Nanobody design against holo-[acyl-carrier-protein] synthase

The starting nanobody covers a patch of helices and loops on holo-[acyl-carrier-protein] synthase from Lysinibacillus, where leucines and phenylalanines lie among charged side chains. All structures and binding effects here are computational predictions, with no experimental measurements behind them.

Target sequence: MIIGLGFDLIDLTRITQLLERNNSGLEKLFFTDLEREQFEKIKNMKRRIEWVAGRIAAKEAFVKAIGTGFAKNVGFQEIEIISNPLGKPEVKYLKPIELIFPAYHNVEFFLTITHSQLSAGAVVVIQGIPTIKE

Starting nanobody: EVQLVESGGGLVQTGGSLRLSCTASGSTVGYYIMGWYRQVPGTQYELVAGISASGSKFYEDSVKGRFTISRDNAKNTLYLQMNSLKPEDTGMYYCAGYFMGDSDFSWGQGTQVTVSS

The predicted pose of the binder on its target:
């Protein structure tokens, strides 16, 4: 059953300004090592802005879908978004799932990311099966 | 909107210590990331230290072991303890944060840190 839904939209101008103010450490705050490896392959500045905005929007959408907000065990470093070999971005939660969904099993995350000229948006859907029946 | 107010800057001799504070006020439901940036006039901003809501911390290589970032959630206050200060640490220090319910980075007005020889 669907147990969470989240959406977020981010202005690309915000990300342009953010990248201009941080030239050494920003990616370590927002991204895991594996995400940074994918980011380092992108050389075009417009593509870099879109990638960053899309991943931030996706992590915000994930947090909205779980309903707790960013917290001790739910931050940018605990949410990892890696493109599969077909280029489709996929989201993983890097801590034990019971920290965010203790009453469910077979929890699955679904993600899509899109861009316009001015914005990046992401949708996260969460499915799971209740562990305890009434 | 989140308002950030820095304090604790000043003049200090090489080897000295300062503690910067940044108080968040306004519609602060929570934060995703907070940090301290510094700028020498005419240069780019440099992220000095950062902390995430999950407790993960980042330090720029030149300040590791000398600076400590921390957050007091009850007071909505971010701290930067700066020890063993060097003249190279001189600059304007800004608190910045990315907060829930706000679609933009919030920035403070800055506090000057000057380290004399």
């Amino acid at each position: 059953m669907i147990i969470g839904l989240g959406f977020d939209l981010i202005d690309l101008t915000r990300i342009t300004q953010l990248l201009e103010r941080n030239n050494s450490g920003l990616e370590k705050l927002f991204f895991t090592d594996l995400e940074r490896e994918q980011f380092e392959k992108i050389k075009n500045m417009k593509r870099r802005i879109e990638w960053v905005a899309g991943r931030i929007a996706a992590k915000e959408a994930f947090v909205k879908a779980i309903g707790t907000g960013f917290a001790k065990n739910v931050g940018f470093q605990e949410i990892e978004i890696i493109s599969n070999p077909l280029g489709k971005p996929e989201v993983k939660y890097l801590k034990p799932i019971e920290l965010i969904f203790p009453a469910y099993h077979n929890v699955e995350f679904f993600l899509t990311i899109t861009h316009s000229q001015l914005s990046a948006g992401a949708v996260v859907v969460i499915q799971g099966i209740p562990t305890i029946k009434e | 909107e989140v308002q950030l107010v820095e304090s604790g800057g000043g003049l200090v001799q090489t080897g000295g210590s300062l503690r910067l504070s940044c108080t968040a006020s306004g519609s602060t439901v929570g934060y995703y990331i907070m940090g301290w940036y510094r700028q020498v006039p005419g240069t780019q901003y440099e992220l000095v230290a950062g902390i995430s809501a999950s407790g993960s911390k980042f330090y720029e290589d030149s300040v590791k072991g000398r600076f400590t970032i921390s957050r007091d959630n009850a007071k909505n206050t971010l701290y930067l303890q700066m020890n063993s200060l060097k003249p190279e640490d001189t600059g304007m220090y800004y608190c910045a944060g990315y907060f829930m319910g706000d679609s933009d980075f919030s920035w403070g007005q800055g506090t000057q840190v000057t380290v004399s020889s």

Numbering runs sequentially along each chain rather than following an antibody scheme. The starting design is the first working design, and each candidate is built from and compared with the current one.

Candidate 1. With I33Y/Y98S, computed binding drops sharply. In the working design, Ile33 in CDR1 rests against target Leu29, Phe30 and Phe76, while Tyr98 in CDR3 meets the same phenylalanines and hydrogen-bonds to target Glu60. The candidate cannot be placed reliably, so crowding at 33 and a cavity at 98 are only possibilities. The pair is discarded.

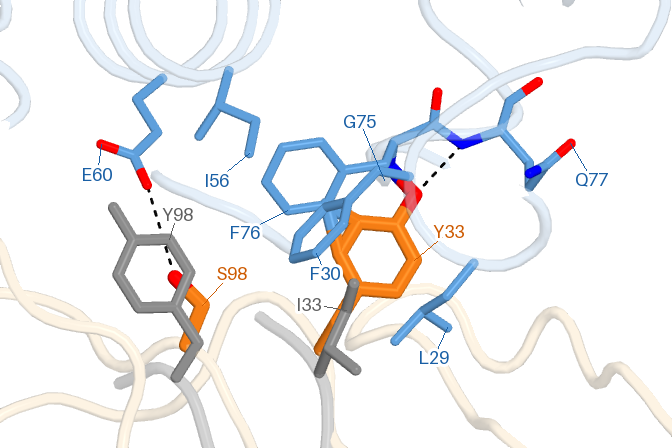
I33Y/Y98S near target Leu29, Phe30, Glu60 and Phe76, with old side chains gray, new ones orange and target residues blue. These views use one predicted model apiece and draw its polar contacts as dashes; some don't hold up in repeat predictions, and the text doesn't count them.

Candidate 2. M100R/S103H, both in CDR3, raises computed binding and becomes the working design. Arg100 only grazes target Gly69 and Phe70, where methionine sat snugly. His103 trades serine's backbone hydrogen bond with target Arg14 for a hydrogen bond to target Asp8 and contact with Ile10, while binder Asp102 takes over at Arg14. Binder Tyr32 also gains a bond to target Glu60. Histidine's polar ring plausibly suits this mixed surface, though its effect is not isolated.

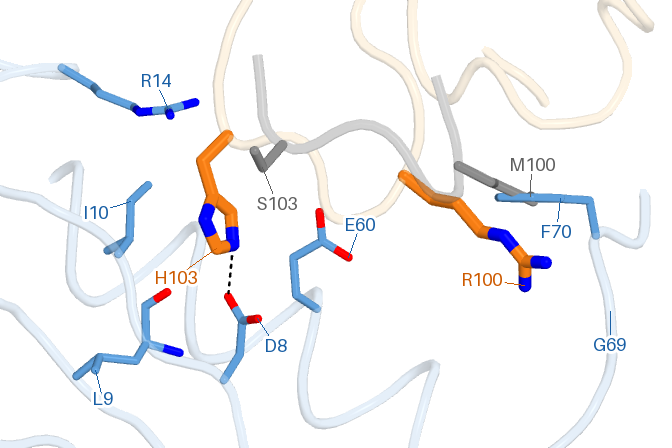
M100R/S103H near target Asp8, Ile10, Arg14 and Phe70, with the old binder overlaid on the new pose.

Candidate 3. The CDR2 pair S54K/F58D sends computed binding far down. Ser54 hydrogen-bonds to target Glu78, and Phe58 lies along target Lys28. Although the replacements offer complementary charges, no trustworthy pose emerges to explain the loss, and neither is kept.

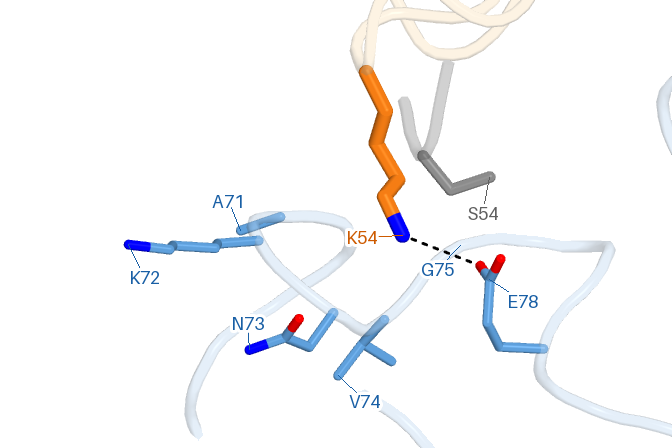
S54K near target Lys72 and Glu78.

Candidate 4. G30L/G50K leaves computed binding about level. Leu30 in CDR1 finds no lasting partner. Lys50 in CDR2 reaches much farther than glycine, hydrogen-bonding to target Gln77 and the Lys28 backbone. The pose shifts, however, separating binder Ile33 from target Phe76 and binder Phe58 from target Lys28. Gains and losses may cancel, and both glycines stay.

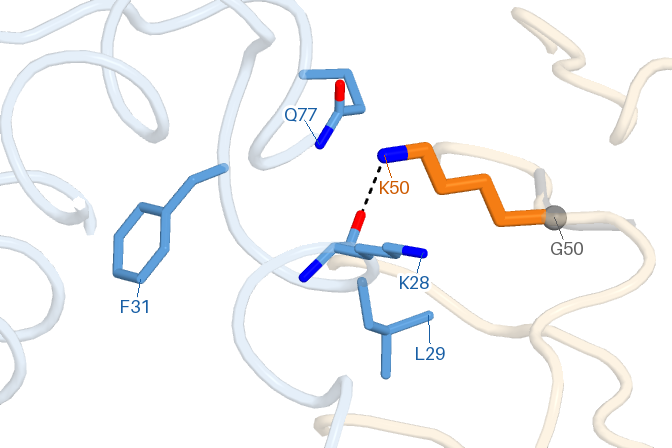
G50K near target Lys28, Leu29 and Gln77, with the old binder overlaid on the new pose.

Candidate 5. Computed binding goes up with Y32I/A53I, and both replacements carry forward. In CDR1, Ile32 gives up tyrosine's hydrogen bond to target Glu60 and settles against target Phe70 and Phe76. In CDR2, Ile53 reaches target Phe70 and Ala71, whereas alanine merely brushed Lys72. Branched hydrocarbon appears to suit this nonpolar stretch of loop.

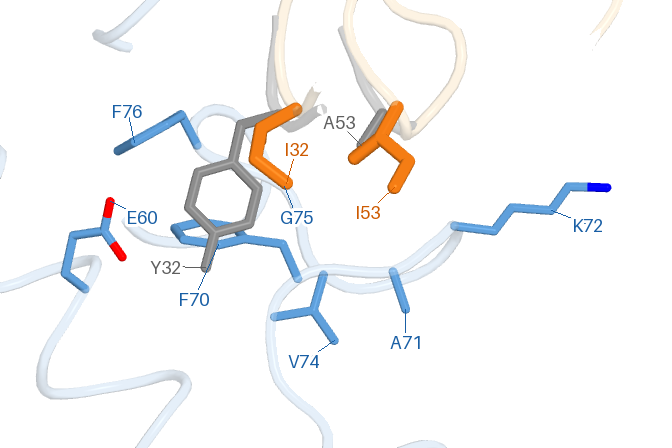
Y32I/A53I near target Glu60, Phe70, Ala71 and Phe76.

Candidate 6. Y98H/F105I lowers computed binding steeply. His98 keeps target Phe30 but loses Phe76 and the Glu60 hydrogen bond. Phe105 in CDR3 spans target Leu18, Leu26 and Phe30, while isoleucine reaches only Leu18. Backbone bonds from binder Gly101 to target Glu60 and binder Asp102 to target Arg14 also vanish. The smaller side chains probably leave CDR3 poorly seated, and both are dropped.

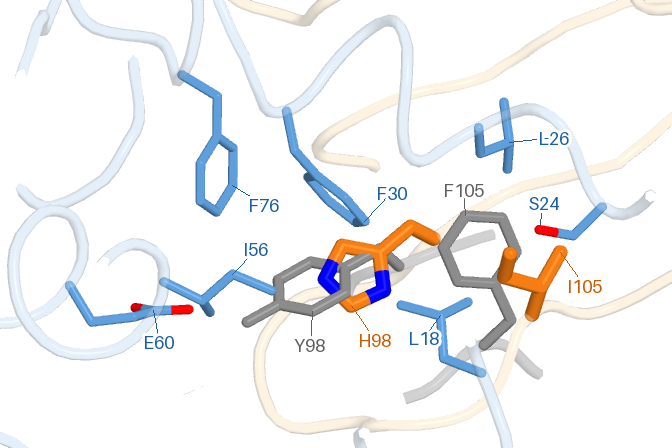
Y98H/F105I near target Leu18, Leu26, Phe30 and Glu60.

Candidate 7. For I32L/Y98R, computed binding is far lower. Leu32 retains target Phe70 but not Phe76. Arg98 forms a salt bridge with target Glu60 while leaving both phenylalanines that tyrosine touches, and the binder's Gly101 and Asp102 backbone bonds are lost again. Charge pairing seems a poor substitute for nonpolar contact here. The working design stands.

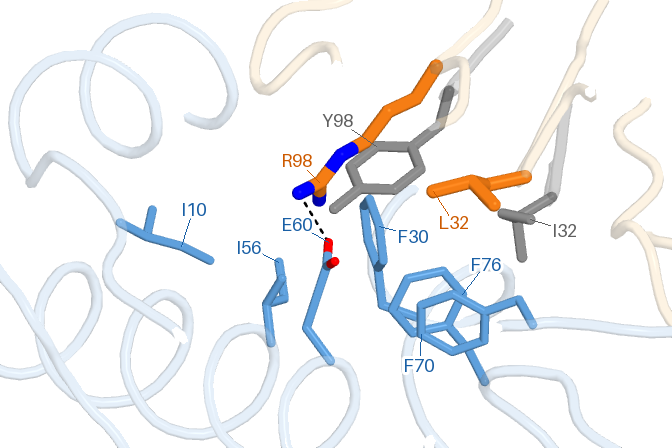
I32L/Y98R near target Phe30, Glu60, Phe70 and Phe76.

Candidate 8. S54P/Y98V brings a large fall in computed binding and is set aside. Pro54 touches target Lys72 and Glu78 but cannot donate serine's hydrogen bond. Val98 hardly reaches target Phe30 and has no hydroxyl for Glu60, and binder Phe105 also loses target Phe30. Either replacement could be costly.

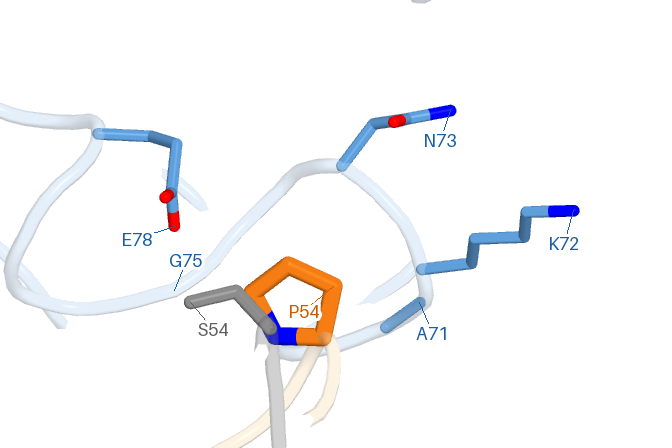
S54P near target Lys72 and Glu78.

Candidate 9. Under S54N/Y98M, computed binding goes down heavily. Asn54 preserves the hydrogen bond to target Glu78 and adds contact with Lys72. Met98 touches target Phe30 but neither Phe76 nor Glu60. Since position 54 keeps its bond, the missing tyrosine is the likelier cause. Neither replacement is retained.

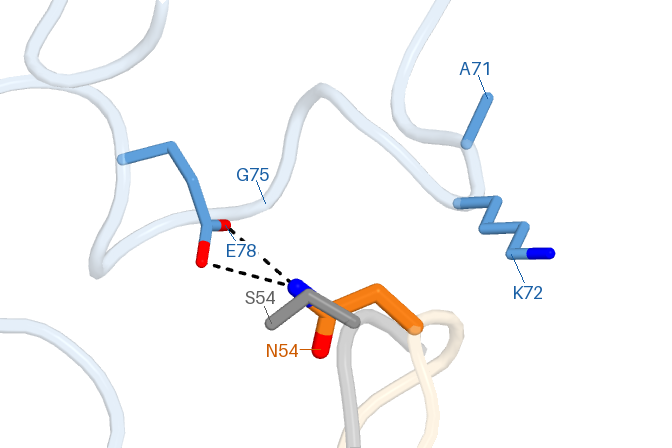
S54N near target Lys72 and Glu78.

Candidate 10. I53Y/D104E/F105S cuts computed binding severely. Tyr53 meets target Phe70 and Ala71, as isoleucine does. In CDR3, Glu104 forms a salt bridge with target Arg14 in place of aspartate's with Arg21. Ser105 abandons target Leu26 and Phe30 and scarcely meets Leu18. Uncovering that hydrophobic patch is the most plausible cost, and all three are dropped.

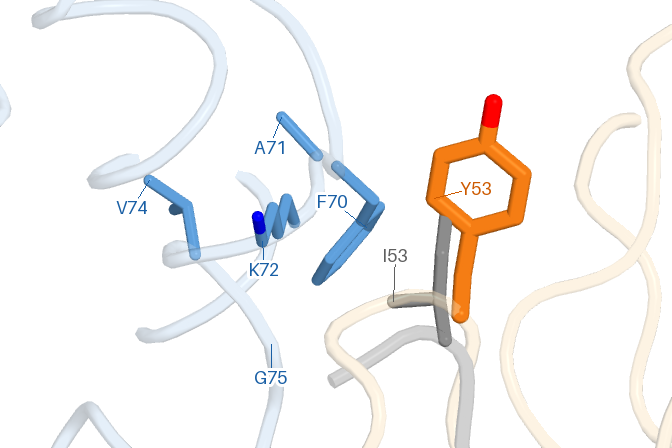
I53Y near target Phe70 and Ala71.

Candidate 11. Computed binding hardly moves with I33L/F58V. Leu33 keeps target Leu29, Phe30 and Phe76, and Val58 still meets target Lys28, suggesting that both sites tolerate other nonpolar shapes. Binder Gly101 loses its bond to target Glu60 here too, so that loss need not bring a steep fall. The working design is unchanged.

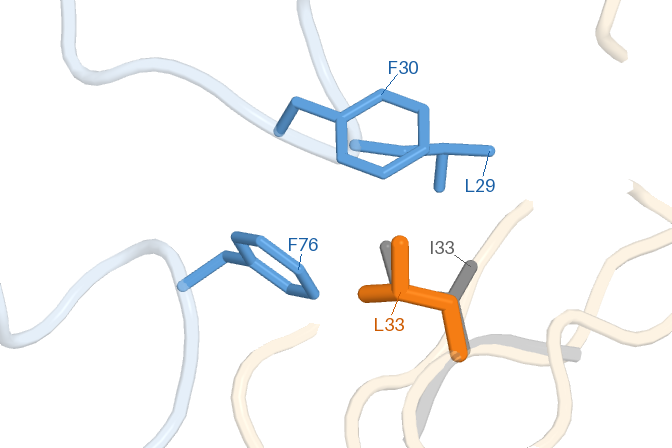
I33L near target Leu29, Phe30 and Phe76.

Candidate 12. Y98H/H103L takes computed binding far down and is discarded. His98 again holds only target Phe30. Leu103 touches target Ile10, Arg14 and Ile15 but cannot hydrogen-bond to Asp8. With the binder's Gly101 and Asp102 backbone bonds also gone, CDR3 seems short of polar anchors.

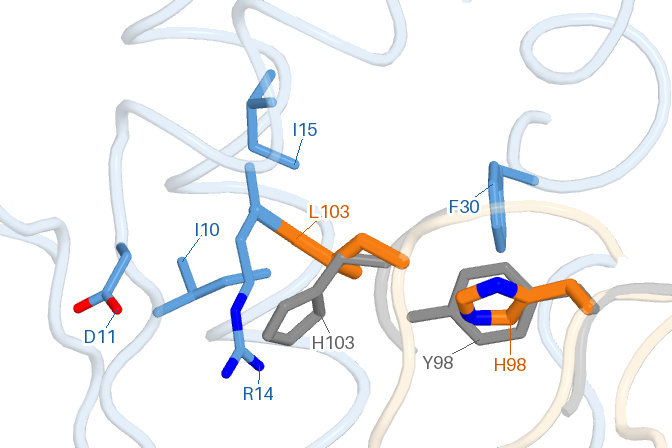
Y98H/H103L near target Ile10, Arg14, Ile15 and Phe30, with the old binder overlaid on the new pose.

Candidate 13. With S56R/F58Y in CDR2, computed binding rises. Ser56 is barely within reach of target Gln77 and Glu78, whereas the longer arginine lies against both and forms a salt bridge with Glu78. Tyr58 touches target Lys28 only lightly, so the new charge pair is the likelier contributor. Both enter the working design.

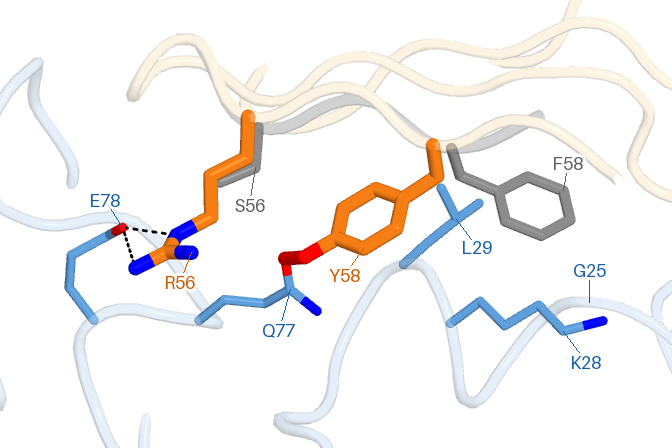
S56R/F58Y near target Lys28, Gln77 and Glu78.

Candidate 14. I32V/I33V/D104E moves computed binding up, and all three carry forward. Val32 keeps target Phe70 and Phe76, while Val33 keeps target Leu29 and Phe30 but releases Phe76. Asp104 now only skims target Leu18 and Arg21; glutamate, one carbon longer, forms a salt bridge with Arg14. That bridge may help, although it also appears in candidate 10, where it evidently cannot offset the accompanying changes.

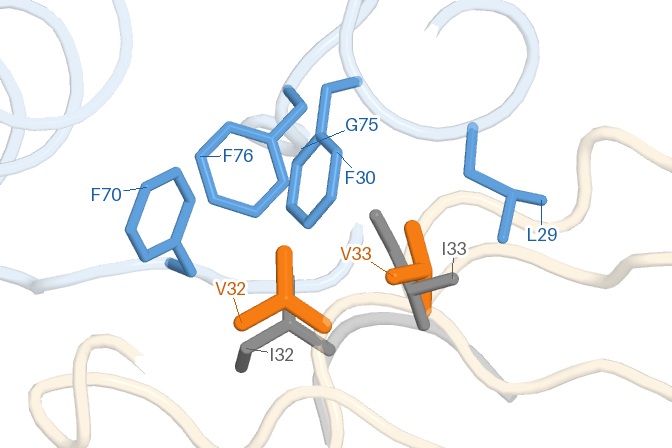
I32V/I33V near target Leu29, Phe30, Phe70 and Phe76.

Candidate 15. Computed binding goes down sharply with Y98W/H103S. Trp98 covers target Phe30, Ile56 and Phe76 but makes no hydrogen bond to Glu60. Ser103 loses histidine's bond to target Asp8 and only brushes Ile10 and Arg14. A larger ring apparently cannot make up for both missing bonds, and the pair is dropped.

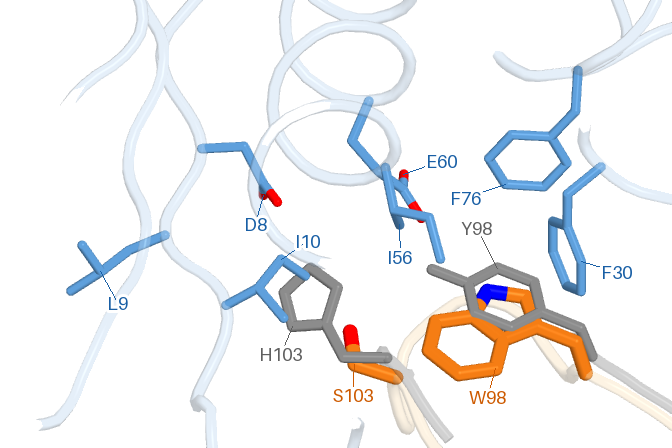
Y98W/H103S near target Asp8, Ile10, Phe30 and Glu60.

Candidate 16. I53F/Y58Q/Y98W lowers computed binding. The pose shifts: Phe53 lies along target Lys72 to Gly75 instead of Ala71, and Gln58 meets target Leu29 instead of Lys28. Trp98 reaches target Ile10, Phe30 and Ile56 but loses Phe76 and Glu60, and binder Ser54 loses its bond to target Glu78. The bulkier rings may be displacing the nanobody. None of the three is kept.

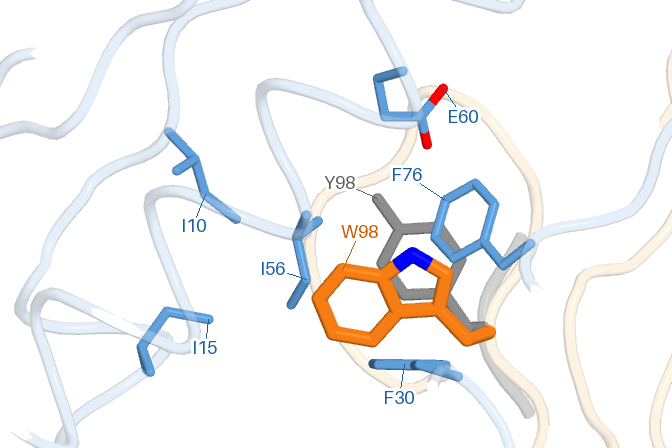
Y98W near target Ile10, Phe30, Ile56 and Glu60.

The best design overall is candidate 14, with a confidently modelled interface and computed binding far above the start. It carries Y32V/I33V/A53I/S56R/F58Y/M100R/S103H/D104E.

Final nanobody: EVQLVESGGGLVQTGGSLRLSCTASGSTVGYVVMGWYRQVPGTQYELVAGISISGRKYYEDSVKGRFTISRDNAKNTLYLQMNSLKPEDTGMYYCAGYFRGDHEFSWGQGTQVTVSS

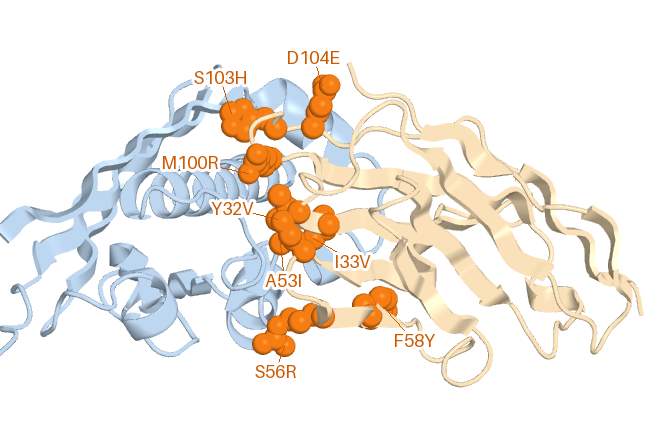
The final complex, with the target pale blue, the binder pale orange and side chains that differ from the start as orange spheres.

For this target, the predictions favor a hydrophobic center ringed by specific polar contacts. Binder Tyr98 offers both a ring for target Phe30 and Phe76 and a hydroxyl for Glu60. Every candidate replacing it loses computed binding, though always alongside other replacements. Binder Phe105 covers target Leu18, Leu26, Leu29 and Phe30. Compact, branched nonpolar side chains suit binder positions 32, 33 and 53, facing the target's Leu29, Phe30, Phe70, Ala71 and Phe76.

Around that center, the predictions favor binder His103 for target Asp8 and Ile10, binder Glu104 for target Arg14, and binder Ser54 and Arg56 for target Glu78. Binder position 58 accepts several hydrophobic or aromatic side chains beside target Lys28. They argue against replacing Tyr98, shrinking Phe105, removing the polar ring at 103, or assuming that an opposite charge or extra bulk will by itself improve the fit.